Mutational analysis of a minibinder against a Methylophaga HEPN domain protein

The target is a MAE-28990/MAE-18760-like HEPN domain-containing protein from Methylophaga, possibly represented here by a single domain. Its site is a long, mostly helical surface that mixes hydrophobic and charged side chains.

The target sequence is: MKGHNYIEASIHAILSFQMLEEVLKICIGLSYEIIQLSVPKPVKFRFQEKDINNLPLGSLISKYKDISSKPEQADEIKKITKWRNFIAHNAFRHEFLSRTGKSPFDKHSPEDIGKVLTETTRLISCLAEEIKELQQILKSLKGNKA

The starting design, an 89-residue minibinder with two helices, is: DEEDEDEDEDEDEEEEEEIEERREFAMMIIRFLERLFPMFREILEDFEDDDDSDNDEFYRKRLKTLLEMAKEFRKELERWLEELAEEAQ

This is the structural model for those sequences.
């Protein structure tokens, strides 16, 4: 046990998933801009923020996987986000069922949620480094087109 | 006589270990967030310096949201560490 009760661990994990969502949006946006600048005429690709802005996390992961040079990382993100749905349902279900004395986490331990949080934070760090790489690529492409 | 049975000492020892594990986990996440702060700020600074495209506001909004989330997450963990310190008494 990582020293969390289930509720605290669930809150922390959900916060980390919200951070993951924002980082994914940035990665996708930068990747789309790189594509937009790289597509040979007469083909056009136009990045619009509305294409990303309000997408749910599952859709963001799908788009990231389509454009990522790191398909194994996209699969890791997909795997970890299955936990988001489980955690979100159990946090709500735990509140709802607390009066019956049933444990909403009988199938999974607080230690399992701690591992999810650790892995999610690691993935956020990986994506942040990818953002720095994508920024450099984008800067290079813009300089070359001058 | 003065020493408790093994079961009583085991319960106290397990509680102390659990508190220390919770503290170590919180500290791990805080260290992670401390590494992310300068990284996100550097990324944000690059967007502010670089470009007049319509998309700059999209990135700035996301990065400012990330910095705010990281700050609030750290505050939450610090409150939790304070509670753990009171339990350790």
């Amino acid at each position: 046990m990582k020293g969390h009760n289930y509720i605290e661990a669930s809150i922390h994990a959900i916060l980390s998933f919200q951070m993951l969502e924002e980082v994914l949006k940035i990665c996708i946006g930068l990747s789309y801009e790189i594509i937009q600048l790289s597509v040979p005429k007469p083909v056009k690709f136009r990045f619009q923020e509305k294409d990303i802005n309000n997408l749910p996390l599952g859709s963001l992961i799908s788009k990231y996987k389509d454009i990522s040079s790191k398909p194994e990382q996209a699969d890791e993100i997909k795997k970890i986000t299955k936990w988001r749905n489980f955690i979100a349902h159990n946090a709500f279900r735990h509140e709802f069922l607390s009066r019956t004395g049933k444990s909403p986490f009988d199938k999974h331990s607080p230690e399992d949620i701690g591992k999810v949080l650790t892995e999610t934070t690691r993935l956020i760090s990986c994506l942040a480094e990818e953002i720095k790489e994508l920024q450099q690529i984008l800067k290079s492409l813009k300089g070359n087109k001058a | 006589d003065e020493e408790d049975e093994d079961e009583d000492e085991d319960e106290d020892e397990e509680e102390e270990e659990e508190i220390e594990e919770r503290r170590e986990f919180a500290m791990m996440i805080i260290r992670f967030l401390e590494r992310l702060f300068p990284m996100f700020r550097e990324i944000l600074e690059d967007f502010e310096d670089d470009d007049d495209s319509d998309n700059d506001e999209f990135y700035r909004k996301r990065l400012k949201t990330l910095l705010e989330m990281a700050k609030e997450f750290r505050k939450e963990l610090e409150r939790w560490l304070e509670e753990l310190a009171e339990e350790a008494q």

All structures and effects described here are computed predictions, and binding has not been measured. Each step mutates the baseline, meaning the best design so far. Mutations always refer to the binder.

In the first step, predicted binding after Glu21→Arg + Arg22→Gly + Phe40→Tyr + Asn55→Gln is greatly reduced. In the baseline, Phe40 rests against target Val23, and Asn55 against target Glu33 and Phe47. The variant cannot be placed reliably, so its contacts are unknown. A hydroxyl in a hydrophobic contact and a glycine within a helix are both plausible liabilities.

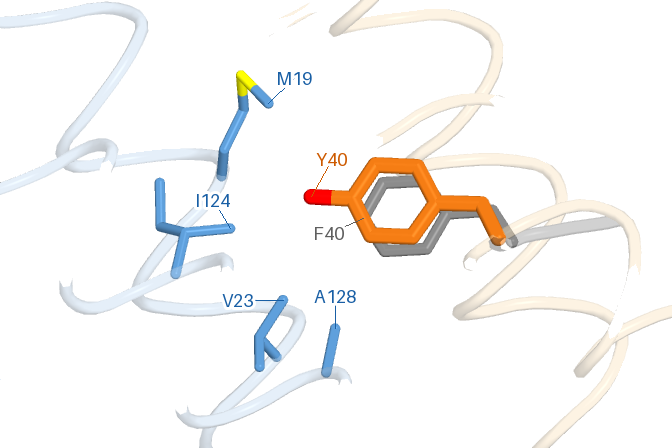
Phe40→Tyr, with the old side chain in gray, the new one in orange, and target Met19, Val23, Ile124 and Ala128 in blue. Here and below, any dashes link polar atoms that lie close in one sampled model; the description keeps to bonds found in a majority of the models.

As I read it, Asp46→Asn + Phe58→Lys + Phe73→Ser is a loss for predicted binding. Position 46 trades a salt bridge with target Lys139 for a hydrogen bond to target Gln135, and Lys58 retains only target Glu49 from a broad patch. Ser73 hydrogen-bonds to target His12 but leaves target Leu15. The whole binder also shifts, which obscures the responsibility of any one mutation.

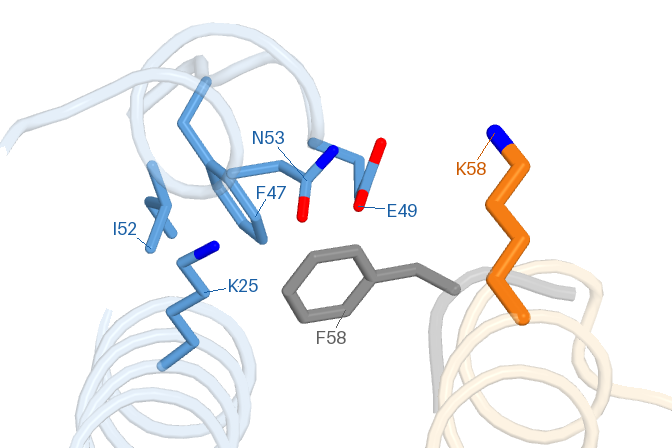
Phe58→Lys with target Lys25, Phe47, Glu49, Ile52 and Asn53.

For the Glu18→Pro + Phe25→Leu + Phe32→Leu + Asn55→Phe variant, the interface is predicted to bind about as well as before. The smaller leucines keep target Gly114 and Thr121 but release target Leu117 and Ile124, and Pro18 loses target Met1. Phe55 extends to target Gln48 and Glu49, perhaps offsetting these losses.

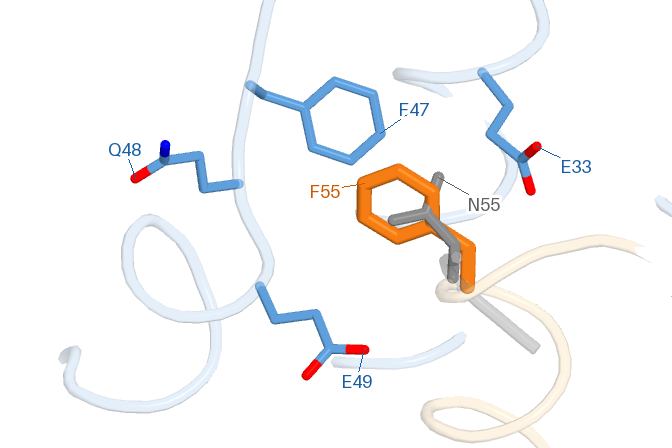
Asn55→Phe with target Glu33, Phe47, Gln48 and Glu49.

Predicted binding after Glu42→Gln + Ile43→Glu + Phe58→Lys is sharply reduced, and no dependable complex emerges. In the baseline, Glu42 pairs with target Lys132, while Ile43 and Phe58 cover target Ile131 and Ile52, respectively. Placing charges against these isoleucines probably carries a desolvation cost, although the mutations are not separated.

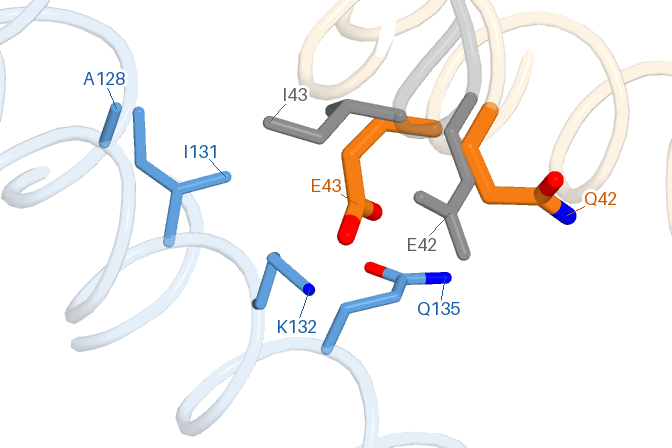
Ile43→Glu + Glu42→Gln with target Ala128, Ile131, Lys132 and Gln135.

In my reading, Glu21→Asp + Phe25→His + Phe58→Arg + Tyr59→Trp is a large loss for modelled binding. Tyr59 originally hydrogen-bonds to target Glu33 and to the target backbone at Gly29 and Leu30. Tryptophan may be too bulky there, while positions 25 and 58 both become more polar. This remains conjecture, because the variant has no trustworthy placement.

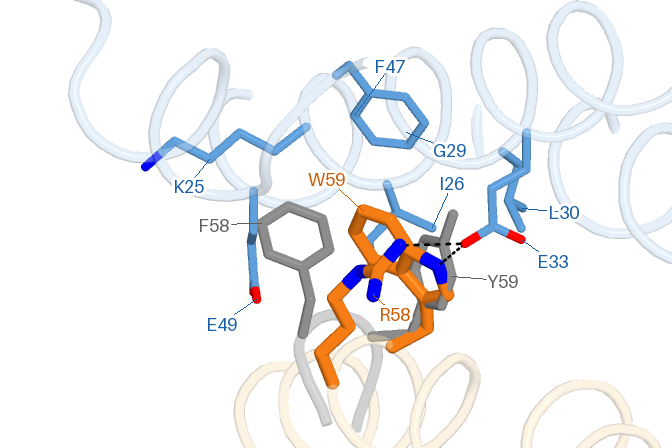
Tyr59→Trp + Phe58→Arg with target Lys25, Ile26, Gly29, Leu30 and Glu33.

For the Phe25→Lys + Phe40→Met + Arg62→Tyr variant, the interface is predicted to bind far worse, and its geometry is unresolved. Tyrosine cannot reproduce the salt bridge from Arg62 to target Glu22, and Lys25 introduces charge where phenylalanine lies against target Gly114 and Leu117. Either could matter, as could removing the Phe40 ring from target Val23.

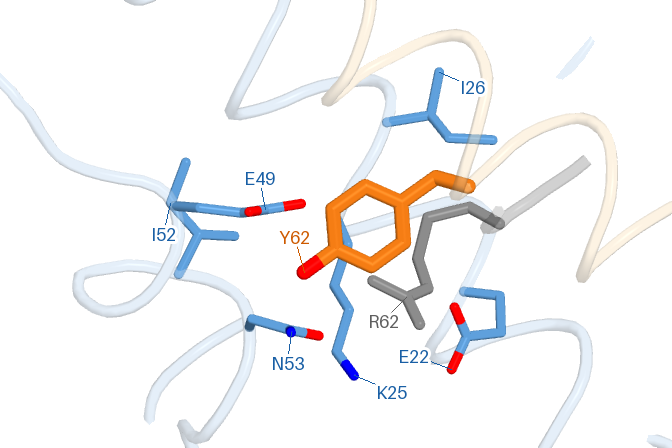
Arg62→Tyr with target Glu22, Lys25, Ile26 and Asn53.

Predicted binding after Arg22→Tyr + Asp54→Glu is improved, and this variant replaces the starting design as the baseline. Arg22 only grazes target His4 and Glu8, whereas Tyr22 settles against target Asn5, Tyr6, Ala9 and Pro110 and hydrogen-bonds to the backbone of that Tyr6. Binder Trp80 also gains a hydrogen bond to target Asn5. Position 54 makes no lasting contact in either form, so the tyrosine, which combines a flat packing surface with a polar tip, is the likelier contributor.

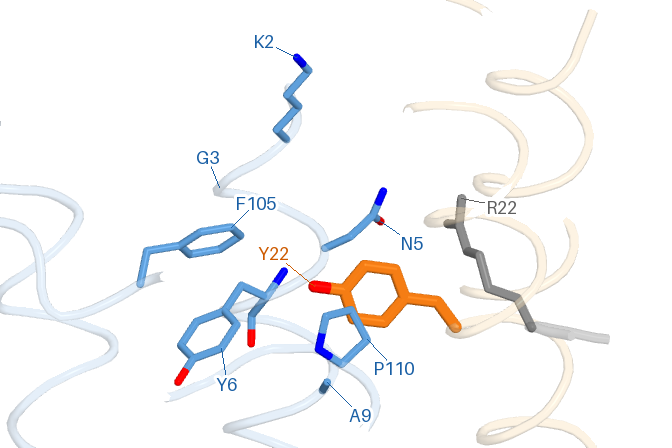
Arg22→Tyr with target Asn5, Tyr6, Ala9 and Pro110.

The way I see it, Phe25→Leu + Arg35→Glu + Thr65→Lys + Phe73→Val is a gain for predicted binding, and all four mutations enter the baseline. Lys65 forms a salt bridge with target Glu22, which threonine scarcely reaches. Position 25 moves from target Gly114 to target Ala9 and Leu117, Val73 largely withdraws from the surface, and position 35 stays clear of it. The new charge pair is an attractive explanation, but it is not tested alone.

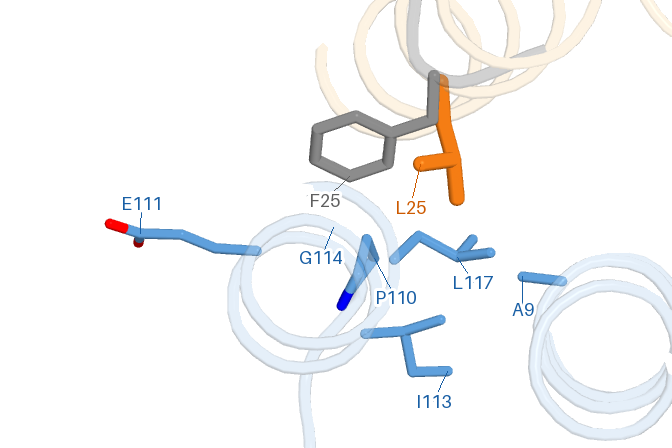
Phe25→Leu with target Ala9, Gly114 and Leu117.

For the Ile29→Leu + Phe47→His + Lys65→Tyr + Val73→Asn variant, the interface is expected to bind no differently. Leu29 preserves contact with target His12 and Leu117, and Asn73 meets target Leu15. His47 loses target Leu30, while Tyr65 stays against target Glu22 without a salt bridge, suggesting that this charge pair is dispensable here.

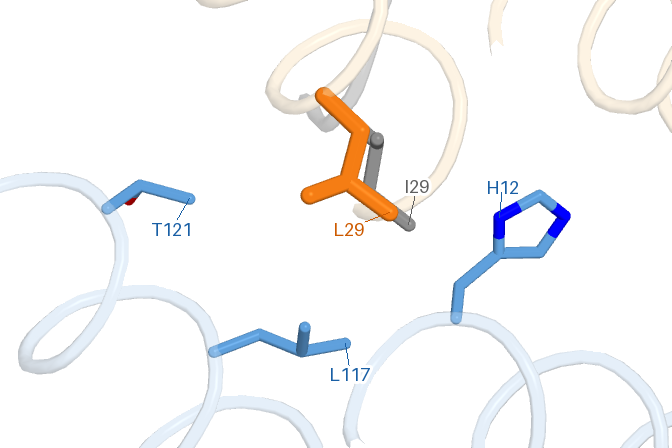
Ile29→Leu with target His12, Leu117 and Thr121.

Computed binding after Glu21→Asp + Asn55→Lys is essentially unchanged. Aspartate still touches target Pro110. Lys55 forfeits a hydrogen bond to target Glu33 but remains against that residue and target Phe47, with no salt bridge appearing despite the complementary charge.

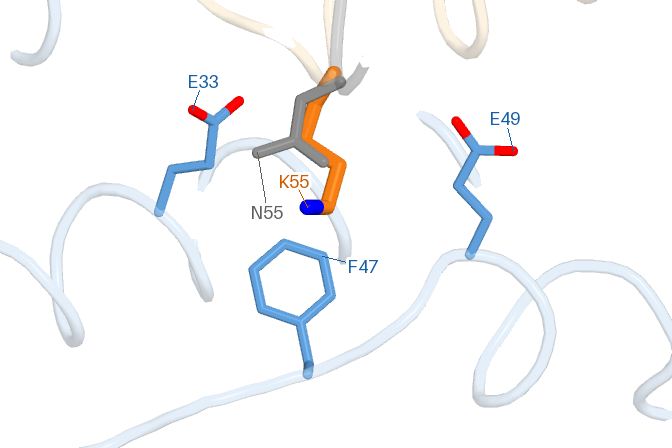
Asn55→Lys with target Glu33, Phe47 and Glu49.

I read Phe32→Tyr + Leu66→Tyr as neutral for predicted binding. Tyr32 keeps target Thr121 and exchanges contact with target Ile124 for a hydrogen bond to target Thr118. Tyr66 leaves target Glu22 but still covers target Met19 and Val23, so this hydrophobic patch appears to have room for a ring.

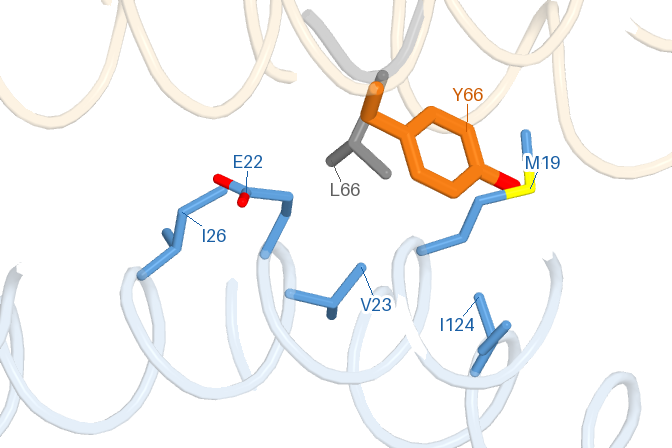
Leu66→Tyr with target Met19, Glu22 and Val23.

For the Asp46→Gly + Asp56→Thr + Leu63→Ala variant, the interface is predicted to bind better, and it becomes the baseline. The salt bridge from position 46 to target Lys139 gives way to a backbone hydrogen bond, Ala63 retreats from target Ile26, and position 56 remains marginal to target Lys142. These contacts do not explain the gain. A small resettling may contribute, since binder Leu25, Met28 and Phe32 all change partners.

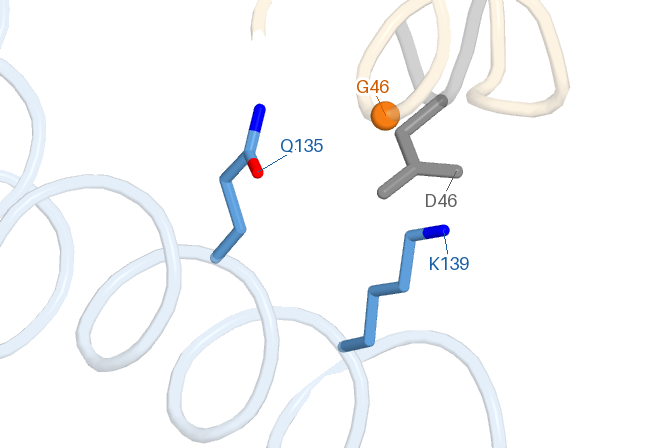
Asp46→Gly with target Gln135 and Lys139.

Predicted binding after Leu25→Glu + Phe32→Val + Phe47→Tyr + Phe58→Tyr is greatly reduced. Glu25 abandons target Pro110 and Ile113 and approaches the like charge of target Glu111, as does binder Glu21. Binder Tyr22 is displaced from target Asn5 and Tyr6, and Val32 loses target Leu117 and Thr118. Repulsion and lost packing probably outweigh the hydrogen bonds that the new tyrosines make to target Gln135 and Asn53.

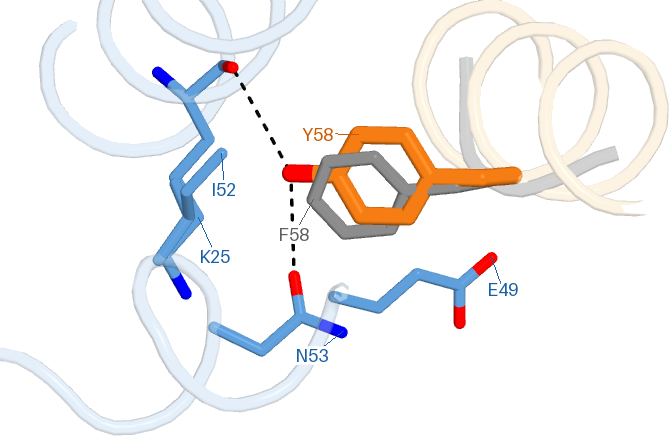
Phe58→Tyr with target Lys25, Glu49, Ile52 and Asn53.

In my view, Tyr59→Gln + Val73→Gln makes little difference to modelled binding. Gln59 gives up hydrogen bonds to target Gly29 and Glu33 but finds the backbone of target Ile26. Gln73 reaches further than valine, hydrogen-bonding to target His12 and lying along target Leu15 and Met19. The two effects may cancel.

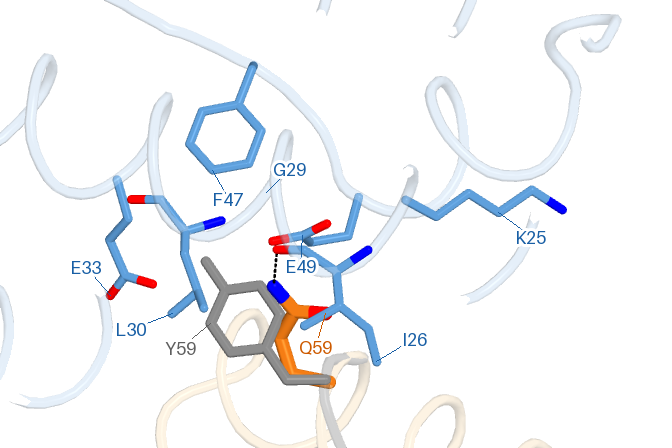
Tyr59→Gln with target Ile26, Gly29, Leu30 and Glu33.

For the Leu25→Met + Phe47→Asn + Tyr59→Asn variant, the interface is predicted to bind worse. Met25 adds contacts with target Ala9 and Leu117. However, Asn47 loses target Ile26 and only brushes target Leu30 and Gln135, while Asn59 lacks the hydrogen bonds of tyrosine. Shortening both aromatic residues probably leaves this hydrophobic patch poorly covered.

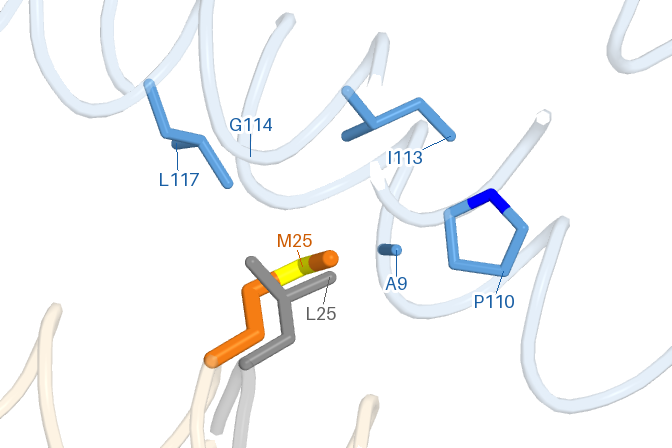
Leu25→Met with target Ala9, Pro110, Ile113 and Leu117.

Computed binding after Glu35→Ala + Leu36→Pro + Glu87→Asp is reduced. Leu36 sits against target Thr121, Ile124 and Ser125, a surface that proline hardly engages. Lacking a backbone amide hydrogen, proline may also distort the first helix. Asp87 loses the hydrogen bond to target Asn5, while position 35 remains outside the interface.

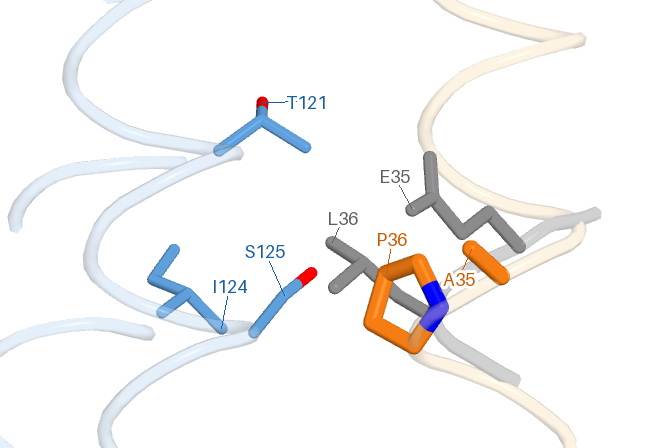
Leu36→Pro + Glu35→Ala with target Thr121, Ile124 and Ser125.

As I see it, Glu76→Arg + Leu84→Asn is a large loss for predicted binding. Locally, Arg76 looks favorable, replacing a like-charge approach to target Glu8 with a salt bridge and reaching target His12. Yet binder Trp80 loses contact with target Ala9 and His12, so arginine may be competing with it. Position 84 only skims target Asn5 in either form, although asparagine could weaken the helix.

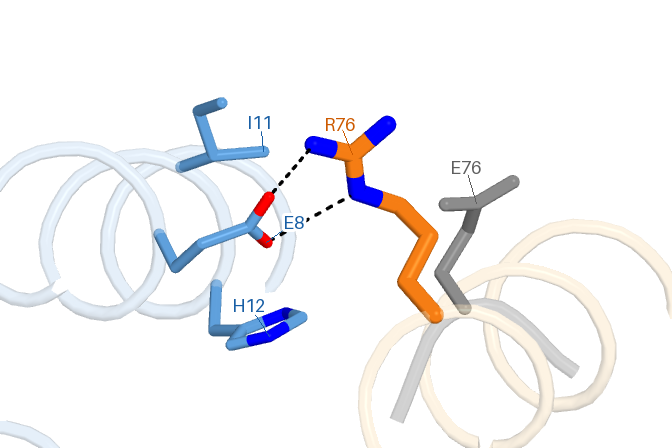
Glu76→Arg with target Glu8, Ile11 and His12.

For the Glu42→Asp + Phe58→Ala variant, the interface is expected to bind much as before. Ala58 keeps target Glu49 but releases target Ile52 and Asn53, while Asp42 turns a glancing contact with target Lys132 into a salt bridge. Either this compensates, or the ring contributes less than its contacts suggest.

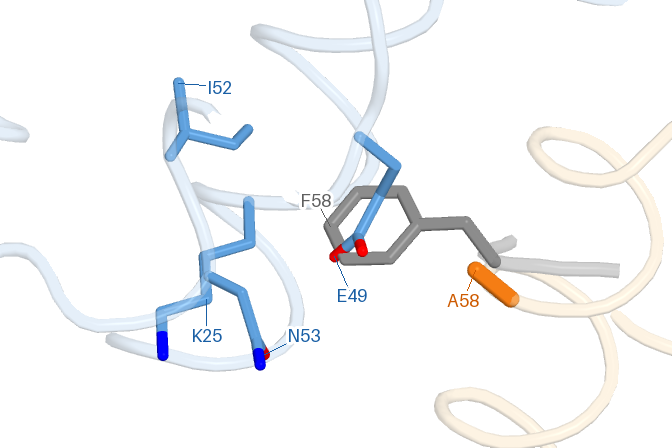
Phe58→Ala with target Lys25, Glu49, Ile52 and Asn53.

Predicted binding after Asp4→Met + Glu15→Leu + Met28→Gln + Leu77→Ala is about the same. Positions 4 and 15 make no sustained contact before or after. Gln28 exchanges packing against target Gly114 for a hydrogen bond to target Thr118, and Ala77 largely lets go of target His12.

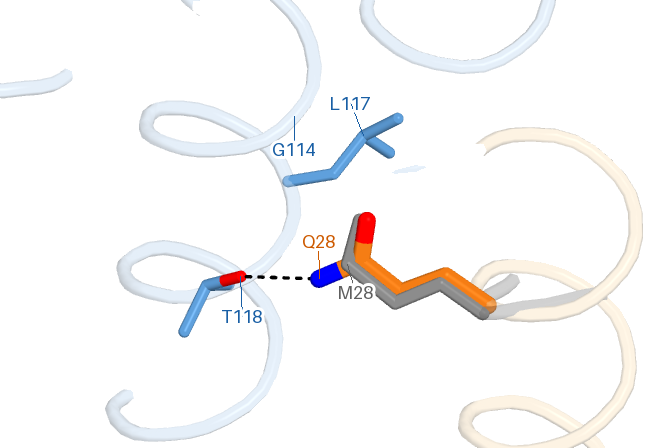
Met28→Gln with target Gly114, Leu117 and Thr118.

The best design is therefore the baseline from the twelfth step, which has a confidently modelled interface and is predicted to bind far better than the start. It carries Arg22→Tyr + Phe25→Leu + Arg35→Glu + Asp46→Gly + Asp54→Glu + Asp56→Thr + Leu63→Ala + Thr65→Lys + Phe73→Val.

Its sequence is: DEEDEDEDEDEDEEEEEEIEEYRELAMMIIRFLEELFPMFREILEGFEDDDDSENTEFYRKRAKKLLEMAKEVRKELERWLEELAEEAQ

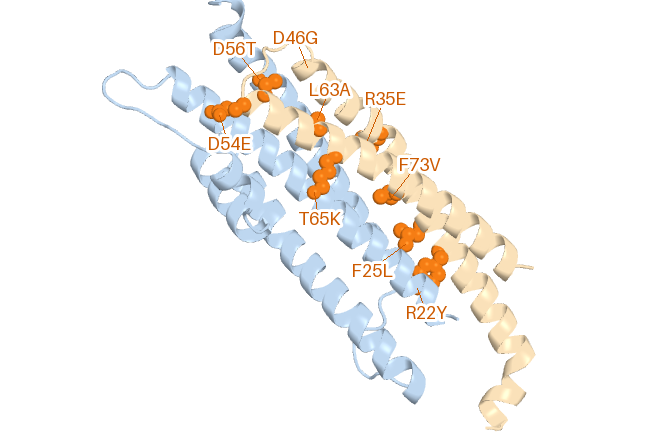
The final complex, with the target in pale blue, the binder in pale orange, and side chains that differ from the start as orange spheres.

On the binder's first helix, the predictions favor a tyrosine at position 22, against target Asn5, Tyr6, Ala9 and Pro110, followed by a hydrophobic stripe. Leu25, Ile29, Phe32, Leu36, Met39, Phe40 and Ile43 follow the target helix from Pro110 to Gln135, and binder Phe47 covers target Ile26 and Leu30. Leucine appears acceptable at position 29, and leucine or tyrosine at 32.

On the second helix, they favor Arg62 and, less strictly, Lys65 beside target Glu22, hydrophobic residues at 66 and 69 over target Met19, and Trp80 against target Ala9 and His12. Position 59 seems to suit a side chain that can hydrogen-bond to the target backbone, as tyrosine and glutamine do. Positions 55 and 73 accept varied residues, and small ones can serve at 46, 58 and 63.

Because mutations always arrive in groups, the features to avoid are inferred. The predictions disfavor charge at binder positions 25, 43 and 58, proline at 36, and shortening 47 and 59 together. They also weigh against adding a salt bridge or hydrogen bond at the expense of the packing around binder Tyr22 or Trp80.